The target is antibiotic biosynthesis monooxygenase from Acetobacteraceae.

Target sequence: MAGELTVIAELSIPPENREKFLEMCAYDSKHSNADEPDCHSFDVMTSNEDPNLIVLVEIYRDQAAFDVHLKTPHFQKFAEAVKTLGAKENNVRFFTRTAP

Starting minibinder: NLQEEREELEEELAEYEQELEDAQNAYDGYEEKQRIVQKKMRENGANGEHDEEDDRLEAMIEQKLRQSSADIYLYMLMVANVEHDLAAL

Predicted structure:
Amino acid sequence: MAGELTVIAELSIPPENREKFLEMCAYDSKHSNADEPDCHSFDVMTSNEDPNLIVLVEIYRDQAAFDVHLKTPHFQKFAEAVKTLGAKENNVRFFTRTAP
Amino acid sequence: NLQEEREELEEELAEYEQELEDAQNAYDGYEEKQRIVQKKMRENGANGEHDEEDDRLEAMIEQKLRQSSADIYLYMLMVANVEHDLAAL
């Protein structure tokens, strides 16, 4: 069986929109944790070296759980924020958790 | 010039939207294949049977679903980026 799915998304944000974007990331995180039983964690991090670089680390039970996340209203609001606030995806990586 | 910039962004948007559609179609296709293989494996298990080709096929399908889902997510973000740039013109 495949292990948990980890999604690591790195985004850059225009400085003038940083605080609003972080609010939307936190909104997505809060509702993912509260409303998706198979979202195991959703962490929002900022870079200590570049304040406009944001990393999302998301852990889901499996691929199906992530696909459910993509259809949630809170993800749709996050995606709209990416558009309206000009967040730019630098990379997204997907991992299978093998430990713990 | 702005007209030329808009046309380039509109072309880029159409390309990413096509990639998103292609990724969604691939995902839907493999999701159906997964359902079929898993149903077969459940039926075989109920009869005390196991086909090792089904294990290999299921693993391949899972990999394709992960790949397609990653593409869906990526192209959704890329569409959003181009839409932002168009709105800024």
């Amino acid at each position: 069986m495949a292990g948990e799915l980890t999604v690591i998304a790195e985004l850059s944000i225009p400085p003038e929109n940083r605080e609003k974007f972080l609010e939307m990331c936190a909104y997505d995180s809060k509702h993912s944790n509260a409303d998706e039983p198979d979202c195991h964690s959703f962490d929002v991090m900022t870079s200590n070296e570049d304040p406009n670089l944001i990393v999302l680390v998301e852990i889901y039970r499996d691929q199906a759980a992530f696909d459910v996340h993509l259809k949630t209203p809170h993800f749709q609001k996050f995606a709209e924020a990416v558009k309206t606030l000009g967040a730019k995806e630098n990379n997204v990586r997907f991992f299978t958790r093998t430990a713990p | 010039n702005l007209q030329e910039e808009r046309e380039e962004l509109e072309e880029e948007l159409a390309e990413y939207e096509q990639e998103l559609e292609d990724a969604q179609n691939a995902y839907d296709g493999y999701e159906e294949k997964q359902r079929i293989v898993q149903k077969k494996m459940r039926e075989n298990g109920a009869n005390g049977e196991h086909d090792e080709e089904d294990d290999r096929l299921e693993a391949m399908i899972e990999q394709k679903l992960r790949q397609s889902s990653a593409d869906i997510y990526l192209y959704m973000l890329m569409v959003a980026n181009v839409e932002h740039d168009l709105a800024a013109l």

All structures and binding effects described here are computed rather than measured.

## Variant 1: M78K/N81M

In the binder's second helix, M78 makes no lasting contact, while N81 hydrogen-bonds to the backbone of target A87 and touches target K88. With M78K/N81M applied, predicted binding is enhanced, and this becomes the working design. K78 forms a salt bridge with target E89, and M81 lies against target K88 and E89, although binder L77 leaves target V82. Either charge pairing or methionine's broader packing could explain the gain.

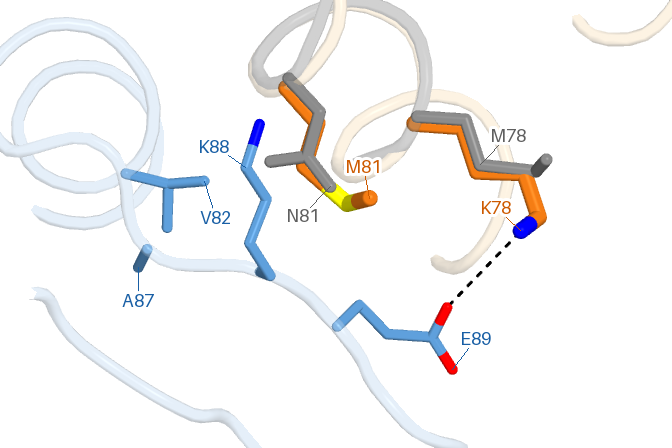
M78K/N81M, with old side chains gray, new ones orange, and target V82, A87, K88 and E89 blue. In every panel, a dashed line is a polar contact in that particular model; the text counts only contacts that most of the models share.

## Variant 2: M76T

Binder M76 rests against target F75. Should M76T be made, recognition is expected to improve, so the substitution is kept. T76 retains that contact, while binder S69, I72 and L77 gain target F66, L70 and F78, respectively. The smaller side chain may let the helix settle closer.

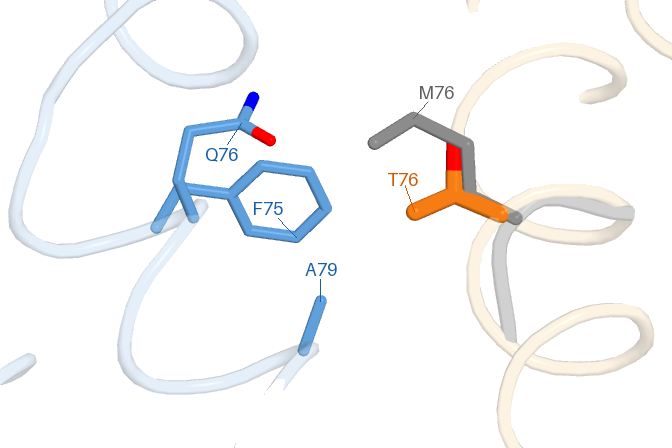
M76T beside target F75, Q76 and A79.

## Variant 3: K78E/E83Y

Binder K78 pairs with target E89, and binder E83 touches target K83. Once K78E/E83Y is introduced, the modelled binder holds far more loosely, and the pair is dropped. No reliable placement emerges. Repulsion from target E89 is plausible, but the bulky tyrosine may also contribute.

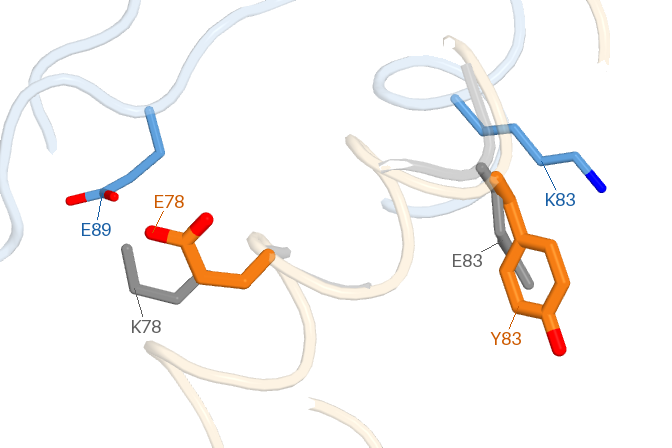
K78E/E83Y overlaid on the earlier pose, near target K83 and E89.

## Variant 4: I72H/H84E

Binder I72 touches target L70; binder H84 meets target K83 and G86, hydrogen-bonding to the former's backbone. Computed binding under I72H/H84E is severely impaired, and the working design stands. The bound arrangement is uncertain, though losing either nonpolar packing or the histidine's fit could matter.

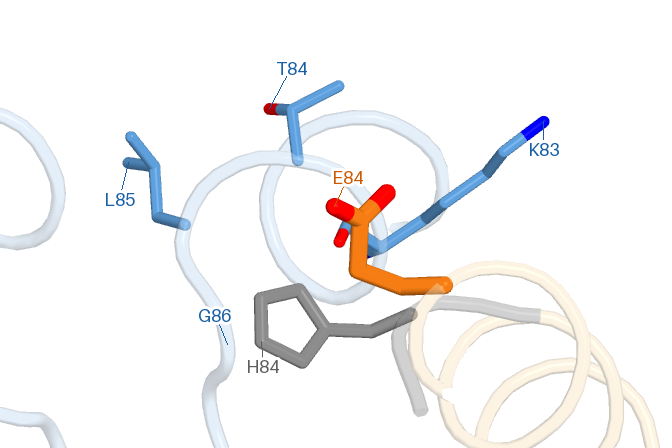
H84E superimposed on the earlier pose, beside target K83 and G86.

## Variant 5: L65H/A80D

Binder L65 grazes target Q63, and binder A80 nestles against target V82 and K83. The predicted effect of L65H/A80D on affinity is strongly detrimental, so neither is kept. The complex cannot be modelled confidently; a carboxylate may be poorly accommodated where a methyl group meets valine.

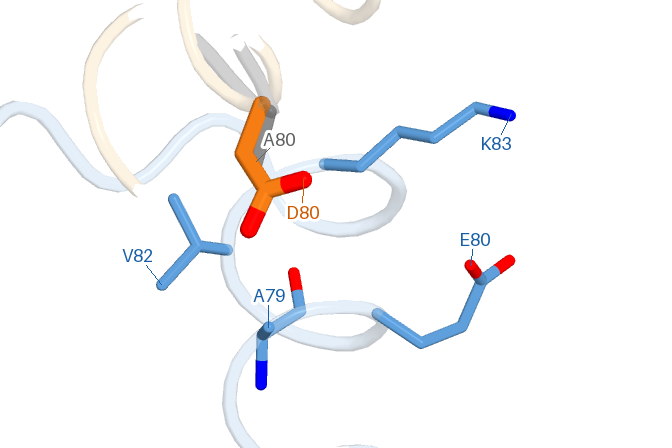
A80D placed on the earlier pose, by target V82 and K83.

## Variant 6: Y27F/R66H

Y27, in the binder's first helix, hydrogen-bonds to target D67; binder R66 touches target Q63 and hydrogen-bonds to target T96. If we introduce Y27F/R66H, we expect roughly steady binding, and the working design stays. F27 still touches target D67, and H66 hydrogen-bonds to target Q63. Among other shifts, binder E83 gains a salt bridge while binder K78 loses one, so the changes may offset each other.

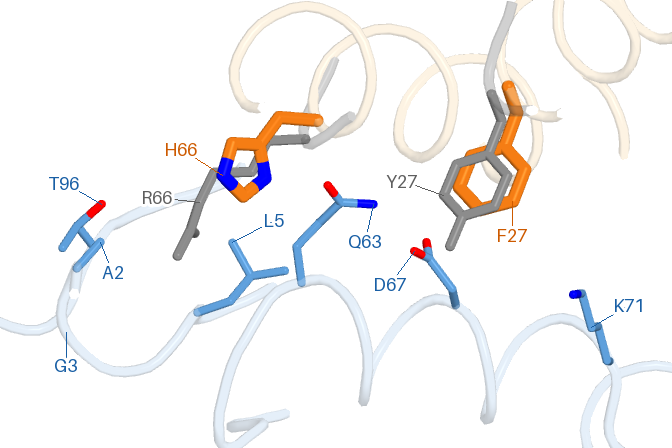
Y27F/R66H with target Q63, D67 and T96.

## Variant 7: E62D/E83H

Binder E62 only brushes target Q63, and binder E83 lies against target K83. With E62D/E83H applied, predicted binding is essentially maintained, and the pair is not adopted. D62 has no persistent partner, while H83 preserves the packing, suggesting that negative charge is dispensable at binder position 83.

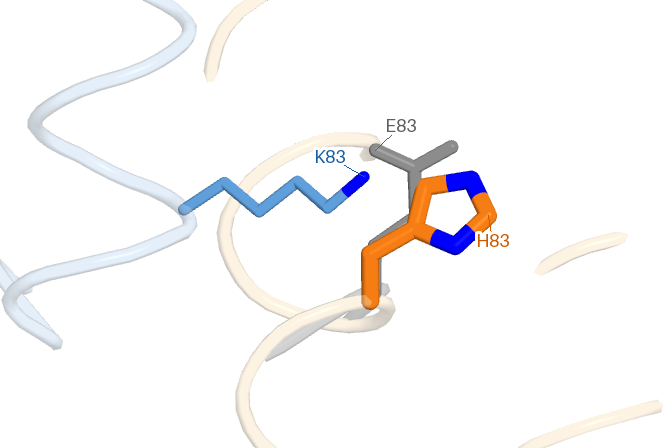
E83H next to target K83.

## Variant 8: L65N/M81D

Binder L65 skims target Q63, while binder M81 spans target K88 and E89. Should L65N/M81D be made, recognition is predicted to deteriorate sharply, so both are discarded. N65 remains marginal; D81 forms a salt bridge with target K88 but leaves target E89. The ion pair may not repay the lost packing.

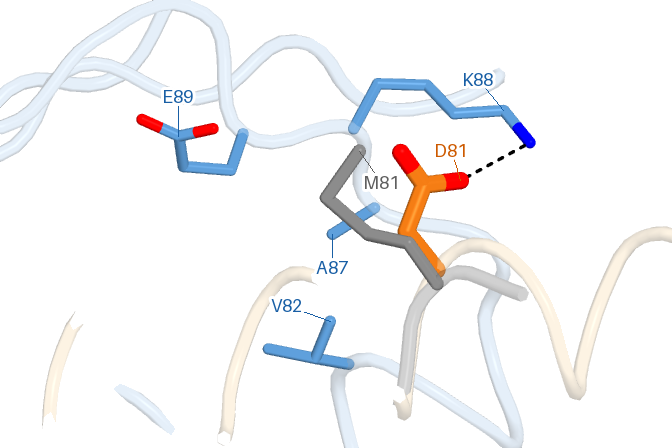
M81D near target K88 and E89.

## Variant 9: E62Y/H84Q

Binder E62 scarcely reaches target Q63; binder H84 engages target K83 and G86. Once E62Y/H84Q is in place, the binder is expected to bind much more loosely, and the variant is set aside. Y62 finds no stable contact. Q84 touches target K83 but loses the backbone hydrogen bond and target G86, a likely cost despite a new salt bridge from binder E83.

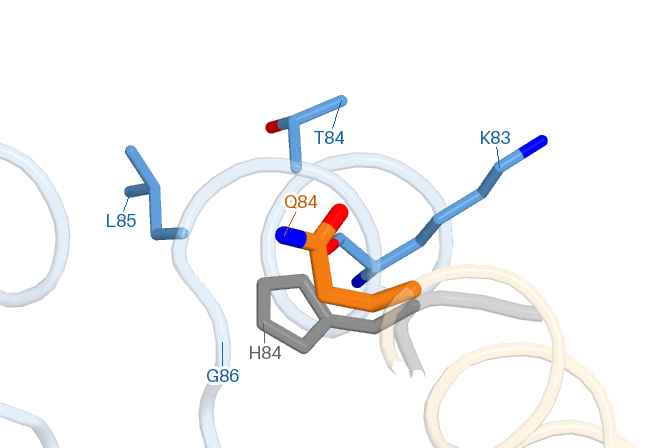
H84Q alongside target K83 through G86.

## Variant 10: S69M/H84L

Binder S69 hydrogen-bonds to target Q63 and D67, and binder H84 to the backbone of target K83. Modelled binding under S69M/H84L is greatly impaired, and neither is retained. No trustworthy structure results, but these nonpolar replacements cannot donate the original hydrogen bonds, and methionine may crowd serine's site.

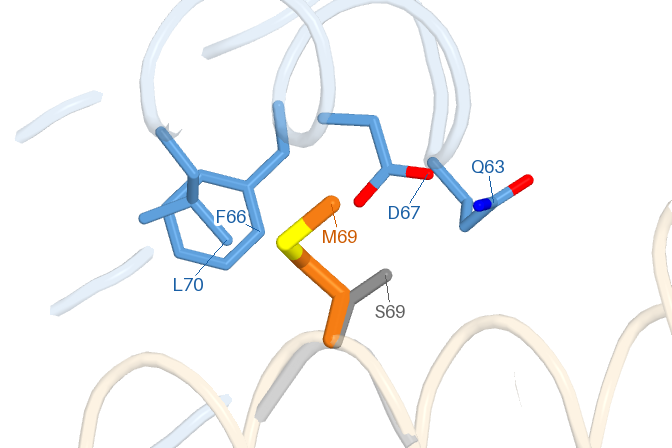
S69M overlaid on the earlier pose, among target Q63, F66, D67 and L70.

## Variant 11: Y73K/E83I

Binder Y73 sits among target F66, L70, F75, V92 and F94; binder E83 touches target K83. The computed effect of Y73K/E83I on affinity is highly detrimental, leaving the working design unchanged. The docking is uncertain, but lysine probably suits this hydrophobic patch poorly.

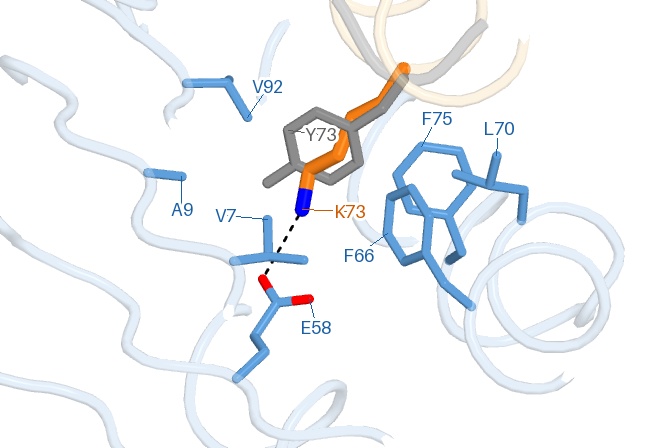
Y73K amid target F66, L70, F75 and V92.

## Variant 12: R66D/L77N

Binder R66 contacts target Q63 and T96, and binder L77 leans on target F78 and E89. If we introduce R66D/L77N, we predict far looser binding, so the pair is rejected. Without a dependable model, the loss of arginine's reach and of leucine's nonpolar surface both remain possible causes.

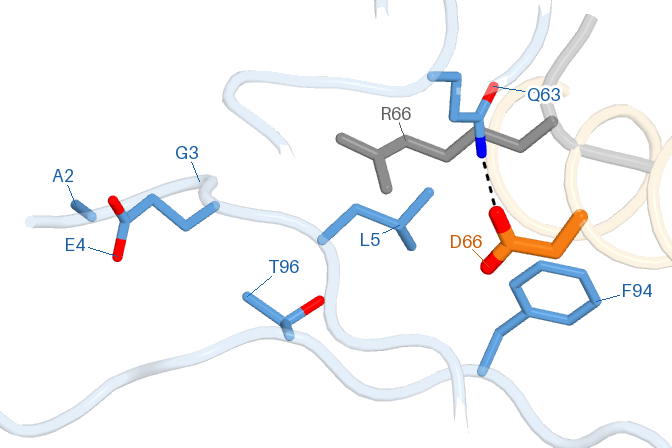
R66D near target Q63, F94 and T96.

## Variant 13: L65K/E83R

Binder L65 lightly contacts target Q63, and binder E83 rests on target K83. With L65K/E83R applied, predicted binding is greatly reduced, and neither is carried forward. Both new side chains lack steady contacts. Arginine may be repelled by target K83, though the contacts hardly explain so large a loss.

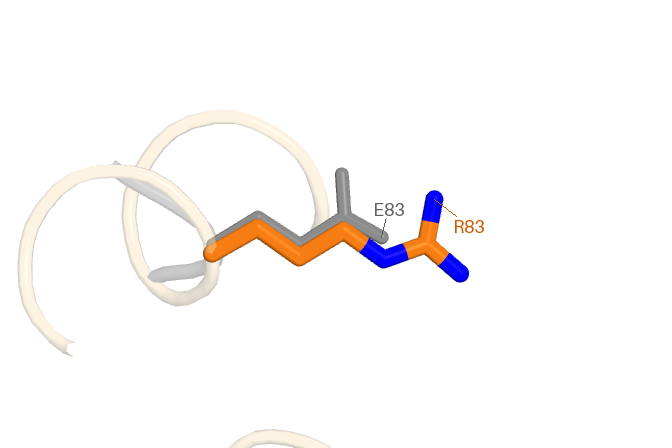
E83R, with the old binder laid onto the new pose.

## Variant 14: Y27H/L74R

Binder Y27 hydrogen-bonds to target D67, while binder L74 just grazes target E89. Should Y27H/L74R be made, recognition is expected to improve, and both join the working design. H27 preserves the hydrogen bond. R74 lies along target V92 and F94 and hydrogen-bonds to the former's backbone. Binder L77 gains target A79, while binder K78 loses its salt bridge. Arginine's long stem and polar tip plausibly help, although their contribution is not isolated.

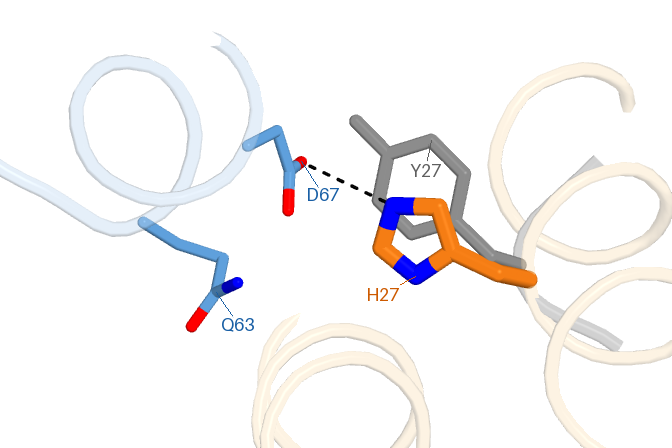
Y27H beside target Q63 and D67.

## Variant 15: E31T/Y73E

Binder E31 lies near the like-charged target D67, and binder Y73 occupies the hydrophobic patch. Once E31T/Y73E is made, the modelled binder binds far more loosely, so the working design stands. T31 makes no lasting contact. E73 keeps target F66, L70 and F75, loses target V92 and F94, and approaches target E58. Lost packing and new repulsion probably outweigh any relief from T31.

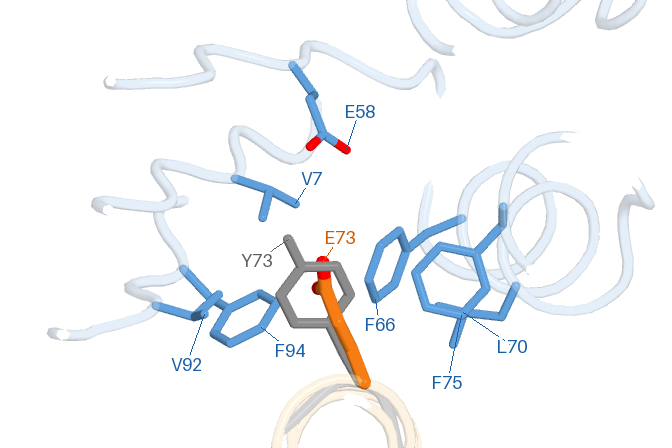
Y73E with target E58, F66, L70 and F75.

## Variant 16: L77F/A80G

Binder L77 touches target F78, A79 and E89; binder A80 meets target V82 and K83. Predicted binding under L77F/A80G is impaired, and the pair is dropped. F77 adds target F75 and V82, and binder Y73 gains target V7 and a hydrogen bond to target E58, but G80 hardly reaches target K83. Glycine's lost packing and weak helix preference, or crowding by phenylalanine, may outweigh the additions.

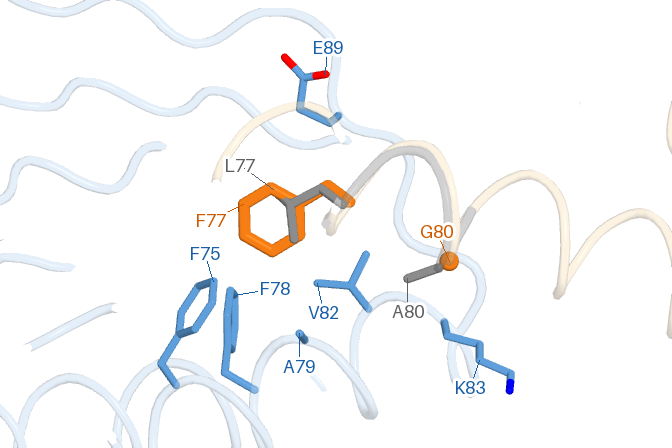
L77F/A80G against target F75, F78, V82 and K83.

## What the target asks of a binder

The best design carries Y27H/L74R/M76T/M78K/N81M and is predicted to bind far better than the start.

Final sequence: NLQEEREELEEELAEYEQELEDAQNAHDGYEEKQRIVQKKMRENGANGEHDEEDDRLEAMIEQKLRQSSADIYRYTLKVAMVEHDLAAL

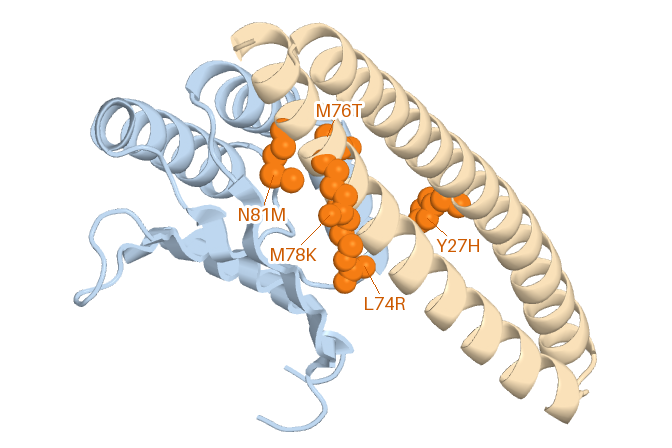
The final complex, with the target pale blue, the binder pale orange and substituted side chains as orange spheres.

The predictions favor a second helix that presents aromatic Y73 to the target's hydrophobic patch, supported by nonpolar I72 and L77 and compact S69, T76 and A80. Around this center, they favor hydrogen bonds from binder S69 to target Q63 and D67, arginine at 74 reaching the backbone of target V92, methionine at 81 along target K88 and E89, and histidine at 84 beside target K83 and G86. Binder position 27 accepts several rings, and the salt bridge from binder K78 appears dispensable.

On the binder, the predictions disfavor charge at 73, aspartate at 80 or 81, and replacement of H84. Variants replacing L65 also fare poorly despite its minimal contact. These warnings all come from paired substitutions, so blame on any single position remains an inference.